# Tuning a minibinder for a LysR substrate-binding domain

The target is a LysR substrate-binding domain-containing protein from Hyphomicrobiales. Its site combines a strand available for backbone pairing with neighboring helices bearing aromatic, aliphatic and charged side chains.

Target sequence: MQIGQGDRLVDLVREGIDCVIRSGEPEDSGMILRRLGTIAEITVASPAYLASHGVPRAPDTLDGHQMVAFVSSRTGDVLPLEFSVPGALHHVVLPSRVRVNNSDTMADLARLGFGLAQAPRYRFADDLASGALVEVLADYPPSPTPLSALYLQNRQPALRLRVFLDWISGIFAEAKL

Starting 72-residue binder: QLGPLRIVFFLNDDDDDDDVYIIIEQGGRRTRVTMTKKEFPDLILDYLIFNSHFIALTVKDKDDDDDDDDDD

Predicted structure:
């Protein structure tokens, strides 16, 4: 019979949970929100892919390009590529020869030249450094993913929770997500 | 479905210790894990981005660690 955020908050208190760390834009939950940072997302391709298909120049000129299709475990659908353009987000699904459901396989297939891939920058850090993958369409990044901590309004934050949140915020800021 | 991921994080105030001490709780299992301060953000980010949108967190002092818990 549990419906709504009120019931979720009661369950957290019963389980001794100090906060929830969350990705994505939070909905109004009645909890205190602390922003921890944002995760930058990028579009990449291998040099071999680009030699075969050309360097894409803009999101509306992707004819002839392919993608490594990531299938969401939540929806069962292929996640569209997303690009920031002036005043909007542009979503596109490109042809794909492969579908994947995990980030390691997506990166492997991108290195092998199967298409464009999008994921958080931190997933590609070593590949960018080595040149196994390169960033493309950098003027049109996907929207960044916010990170937040949520905790109960009627529960004073323990000193321990504040120390943790200060620390992890600093870590996320230094890591250049 | 395994249920939500819960992390018990043990604060370590030793500036020379680069380790993070946690208990991971999911699906009725409890696992003690030690990792570096560089590895912990990756754990959090990978789970939040590729598995679920949230992690439940409890914060304890390292000296309050429960010695009665079993390993896996």

All structures here are modeled, so every effect on binding is a prediction rather than a measurement. Each trial mutates the parent, meaning the best design so far.

## H53P/A56F/L57I

Does H53P/A56F/L57I bind more tightly or more loosely than the starting design? More tightly, by prediction, and it becomes the parent.

On binder strand 4, A56 touches target I17, while the larger F56 also reaches L12 and V20. I57 keeps leucine's backbone pairing and packing and adds target I21. Loop residue P53 gives up histidine's contact with target R74 but keeps the backbone bond to S23. Greater hydrophobic burial plausibly helps, though no mutation is tested alone.

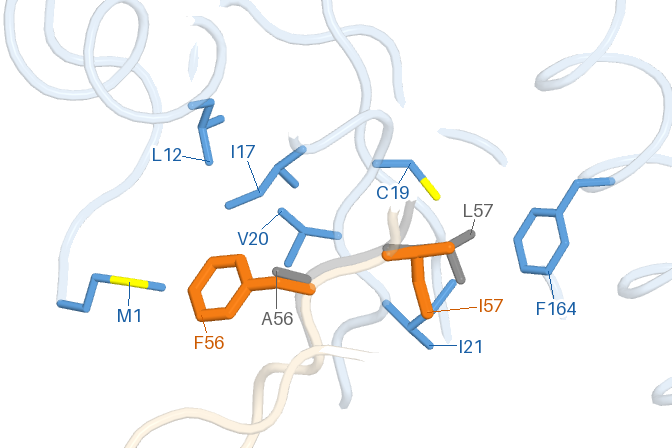
L57I and A56F near target L12, I17, V20 and I21, with old side chains gray, new ones orange and target residues blue. These views use one predicted model apiece and draw its polar contacts as dashes; a bond that most other predictions lack is treated as absent in the text.

## P41A/L45T/D61E

Would P41A/L45T/D61E make the binder better? Probably not; predicted binding looks unchanged, and the parent stays.

In binder helix 1, A41 loosens proline's packing against target I171 and F172, while T45 trades contact with target L147 for a hydrogen bond to Y122. On strand 4, E61 only grazes target R160, which aspartate packs against. These changes may offset one another.

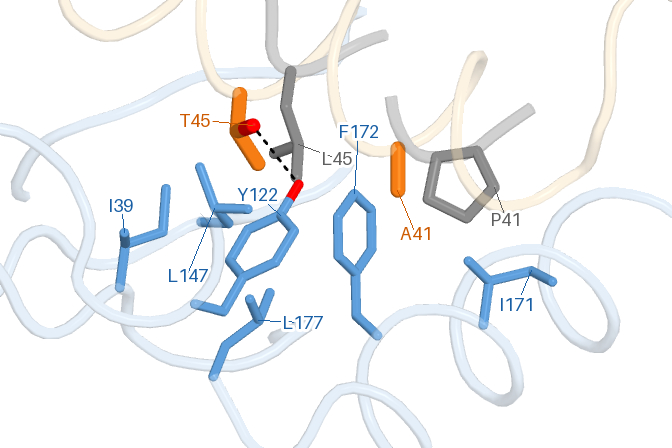
L45T and P41A beside target Y122, L147, I171 and F172.

## D15L/T58I

Before D15L/T58I goes on the order sheet, does it hurt binding? No, it is predicted to be essentially neutral, and the parent stays.

Binder loop residue 15, previously without a stable contact, now brushes target V163 and W167. On strand 4, I58 replaces threonine's hydrogen bond to the target G16 backbone with packing against I17, possibly an even exchange.

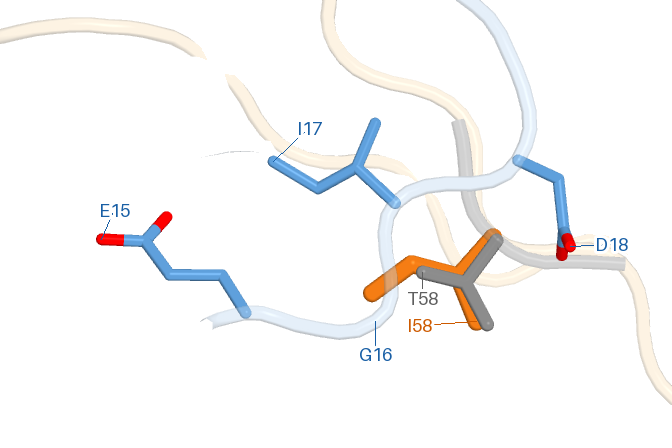
T58I beside target G16 and I17.

## L48V/K60T

Does L48V/K60T tighten or loosen binding? Neither; it is expected to bind about as well, and is not kept.

In helix 1, the shorter V48 loses target I21 and R22 but retains its backbone hydrogen bond to S23. Strand residue 60 skims target R160 either way. Leucine's full reach appears dispensable here.

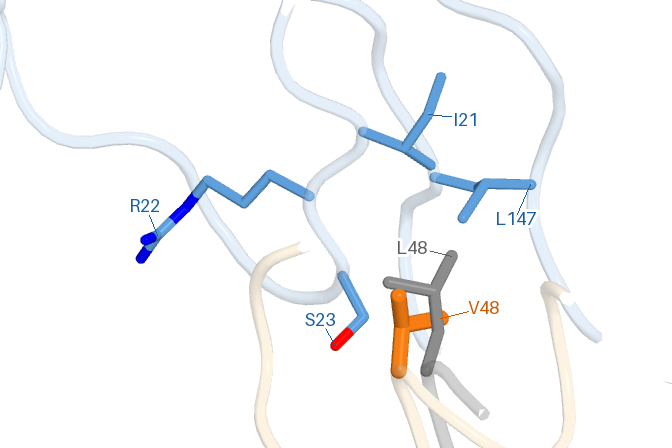
L48V beside target I21, R22 and S23.

## F40D/I57E

Would F40D/I57E improve the binder? Probably not; predicted binding looks far worse, so the parent stays.

In the parent, helix residue F40 rests on target W167, and I57 lies against target C19, I21 and F164. The variant cannot be placed reliably, so its contacts are unknown. Burying carboxylates on these nonpolar surfaces is probably costly, and either mutation could be responsible.

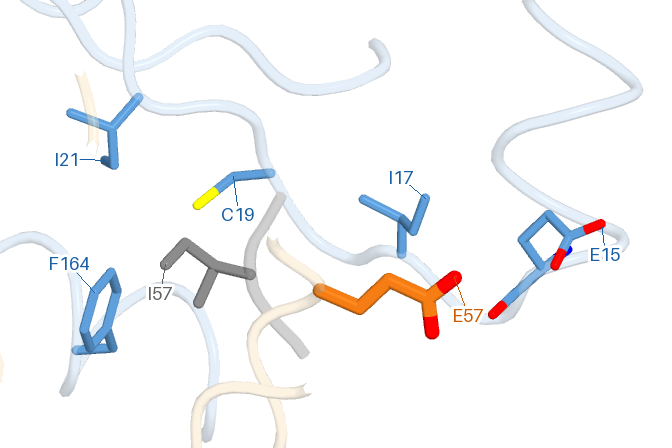
I57E, overlaid on the parent's pose, near target C19, I21 and F164.

## L11E/F54E

Does L11E/F54E hurt binding? No, it is essentially neutral in the model, and is not carried forward.

On binder strand 1, E11 keeps target R160 but loses V163 and F164. On strand 4, E54 exchanges phenylalanine's packing against target M1 and I3 for salt bridges with R8 and R22. Pairing with these arginines may compensate for the lost hydrophobic contact.

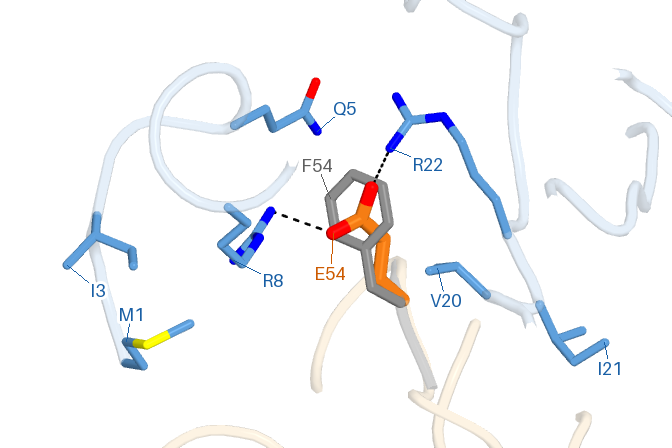
F54E among target M1, I3, R8 and R22.

## L45V/D46E

Is L45V/D46E a tighter or looser binder than the parent? Neither; computed binding is similar, and the parent stays.

In helix 1, V45 loses target L147. E46 still hydrogen bonds to target Y122 but swaps aspartate's salt bridge with R123 for a hydrogen bond to S103. This patch seems to accept alternative polar arrangements.

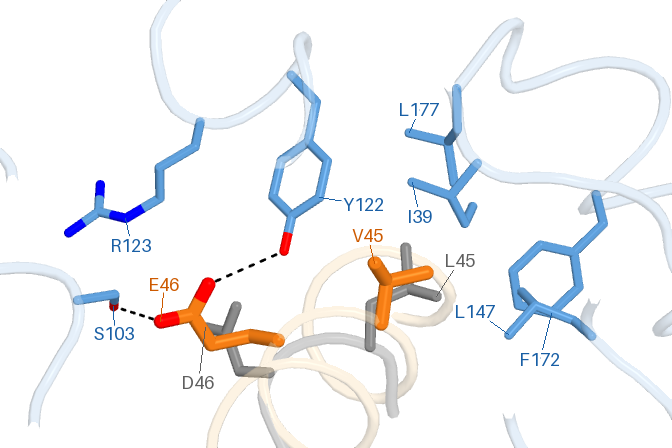
L45V and D46E near target S103, Y122, R123 and L147.

## I49W/I57H

Would I49W/I57H make a better binder? Probably not; the prediction is far worse, and both mutations are dropped.

The parent's helix residue I49 sits against target I39 and P120, while I57 packs beside the paired target strand. No dependable bound arrangement emerges for the variant. Tryptophan may be too bulky, or histidine too polar, to replace these isoleucines.

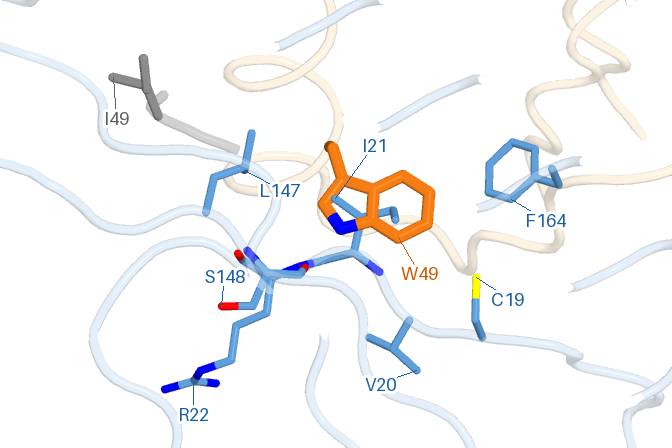
I49W, overlaid on the parent's pose, near target I21, R22 and L147.

## F9M/F50P/V59I

Before F9M/F50P/V59I is ordered, does it harm binding? Yes, predicted binding suffers, and the parent stays.

On strand 1, M9 retains target F164 and W167. P50 largely gives up phenylalanine's packing against target F70 and S103, and proline may distort helix 1. On strand 4, I59 gains target L161 but loses a backbone hydrogen bond to R160. The individual effects cannot be separated.

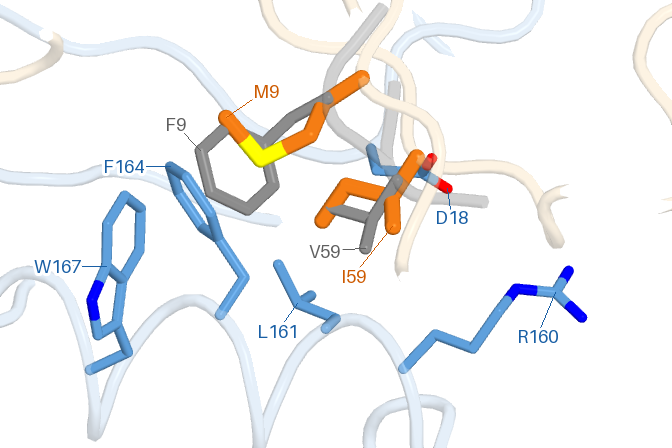
V59I and F9M near target R160, L161, F164 and W167.

## R6Y/I57W/V59W

Does R6Y/I57W/V59W bind more tightly or more loosely? Far more loosely, the model predicts, so it is set aside.

The parent's R6, on strand 1, forms a salt bridge with target E15 that tyrosine cannot make. Binder I57 and V59 both meet target F164, where tryptophans might crowd the strand pairing. This remains an inference because the variant's placement is uncertain.

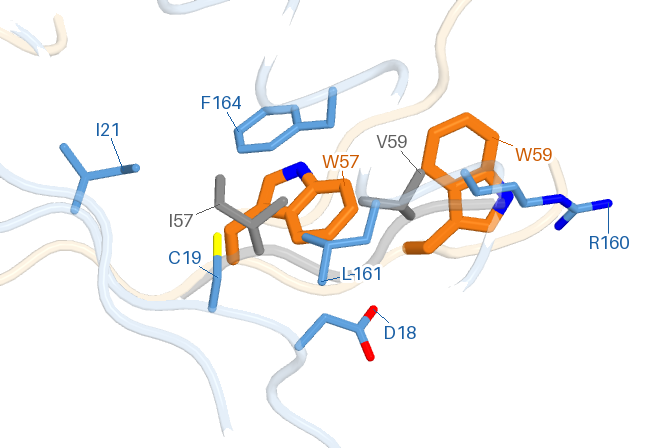
I57W and V59W near target D18, C19, R160 and F164.

## F9W/F56L/V59E

Would F9W/F56L/V59E be an improvement? Probably not; modeled binding looks far worse, and the parent stays.

W9 keeps target F164 and W167, but nearby binder L11 loses its packing on that helix. L56 no longer reaches target L12. E59 gains a salt bridge with target R160 yet sits close to the negatively charged D18. Repulsion and lost packing may together outweigh the new bridge.

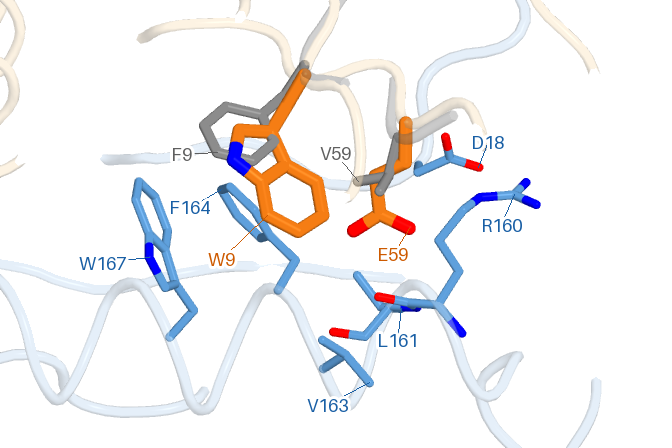
V59E and F9W near target D18, R160, F164 and W167.

## D42L/L45S

Does D42L/L45S hurt binding? No, it is actually predicted to help, and this variant becomes the parent.

In helix 1, D42 hardly meets target Y122, whereas L42 packs against both Y122 and L177. The small S45 keeps target I39 and Y122 but releases L147 and F172. Binder L48 now reaches target L147, and binder F50 gains target A119. The helix may settle more snugly, though neither mutation can take sole credit.

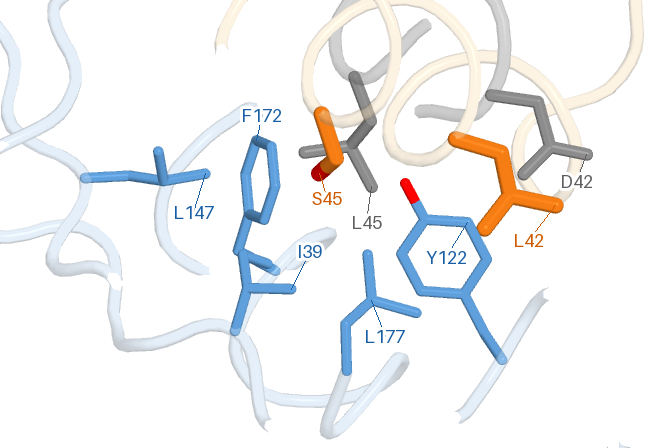
L45S and D42L near target I39, Y122, L147 and L177.

## P41R/L48D

Does P41R/L48D hold the target more tightly or more loosely than the new parent? Far more loosely, by prediction, so it is not kept.

R41 preserves proline's contacts with target I171 and F172 and adds A175. D48 makes no lasting contact, losing target I21, R22 and L147 and the backbone bond to S23. A charge in leucine's largely nonpolar niche seems the likelier cause.

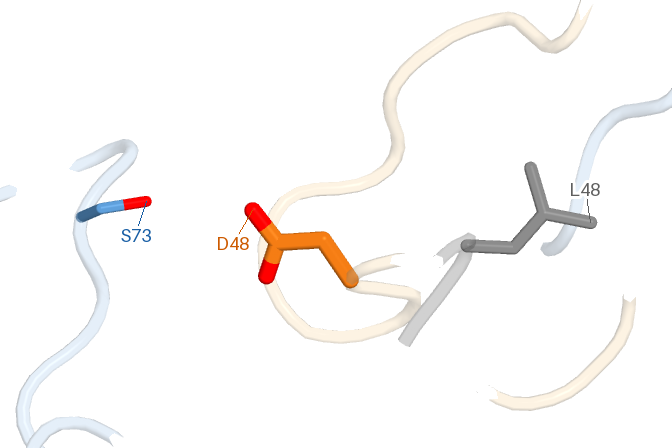
L48D with target S73, showing the parent overlaid on the variant's pose.

## I22V/F50Y/D61P

Would I22V/F50Y/D61P make the binder better? Probably not; computed binding looks unchanged, and the parent stays.

Binder position 22, on strand 2, has no consistent target contact, and position 61 only brushes target R160 before and after. Y50 keeps target F70, S103 and P120 while losing M106 and A119. Retaining an aromatic ring may be enough.

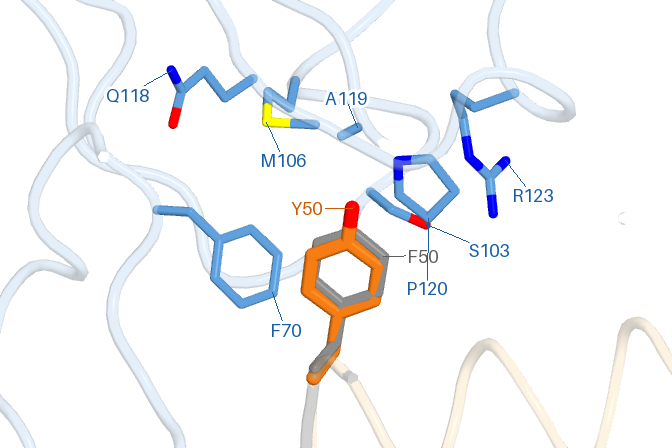
F50Y among target F70, S103, M106, A119 and P120.

## F9I/L48P

Before F9I/L48P joins the order sheet, does it hurt binding? Yes, binding is expected to suffer, and the parent stays.

I9 still meets target F164 and W167. P48 keeps the backbone bond to target S23 but loses I21, R22 and L147. Valine makes similar contacts there in a neutral trial, so contacts alone do not explain the decline. Proline may strain the helix, or the ring at binder position 9 may matter.

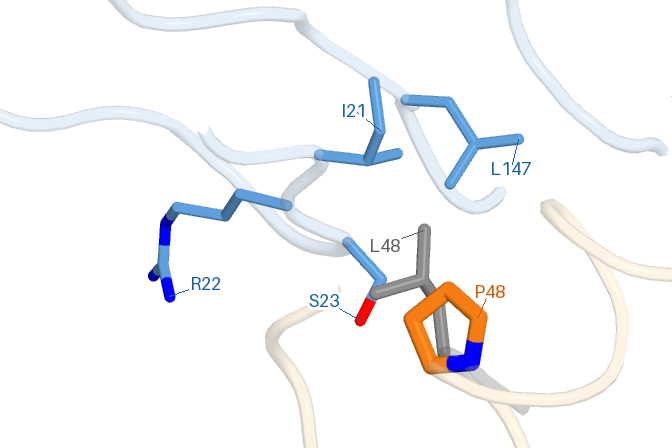
L48P beside target I21, R22, S23 and L147.

## What the target favors

The best design carries D42L/L45S/H53P/A56F/L57I and is predicted to bind far better than the start, with a confidently modeled interface.

Final sequence: QLGPLRIVFFLNDDDDDDDVYIIIEQGGRRTRVTMTKKEFPLLISDYLIFNSPFIFITVKDKDDDDDDDDDD

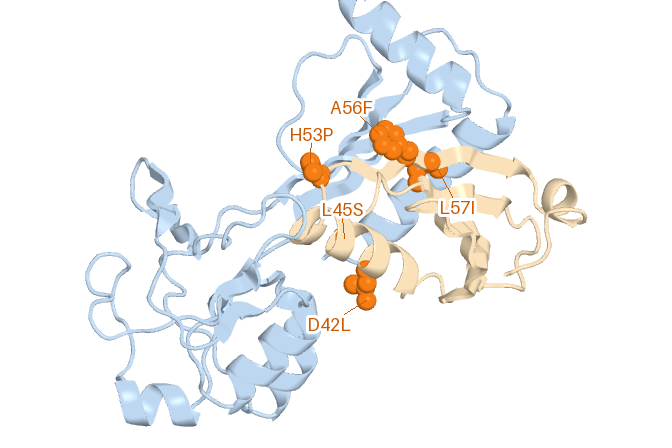
The whole final complex, with the target pale blue, the binder pale orange and side chains that differ from the start as orange spheres.

The predictions favor backbone pairing from binder positions 53, 55 and 57 along target D18 to S23. Around it, they favor phenylalanine at 56 over target L12, I17 and V20, and compact aliphatic side chains at 57 and 59 against target F164. Binder F9 and F40 cover target W167 and seem worth keeping, although they are only ever replaced alongside other mutations.

In binder helix 1, the favored pattern is leucine at 42 together with serine at 45, an acidic residue at 46 near target Y122, aliphatic residues at 48 and 49, and an aromatic ring at 50. Positions 11, 54, 58, 60 and 61 appear more tolerant.

With the caution that mutations always come in groups, the predictions argue against acids at binder positions 40, 48, 57 and 59, bulky rings at 49, 57 and 59, and proline at 48 or 50.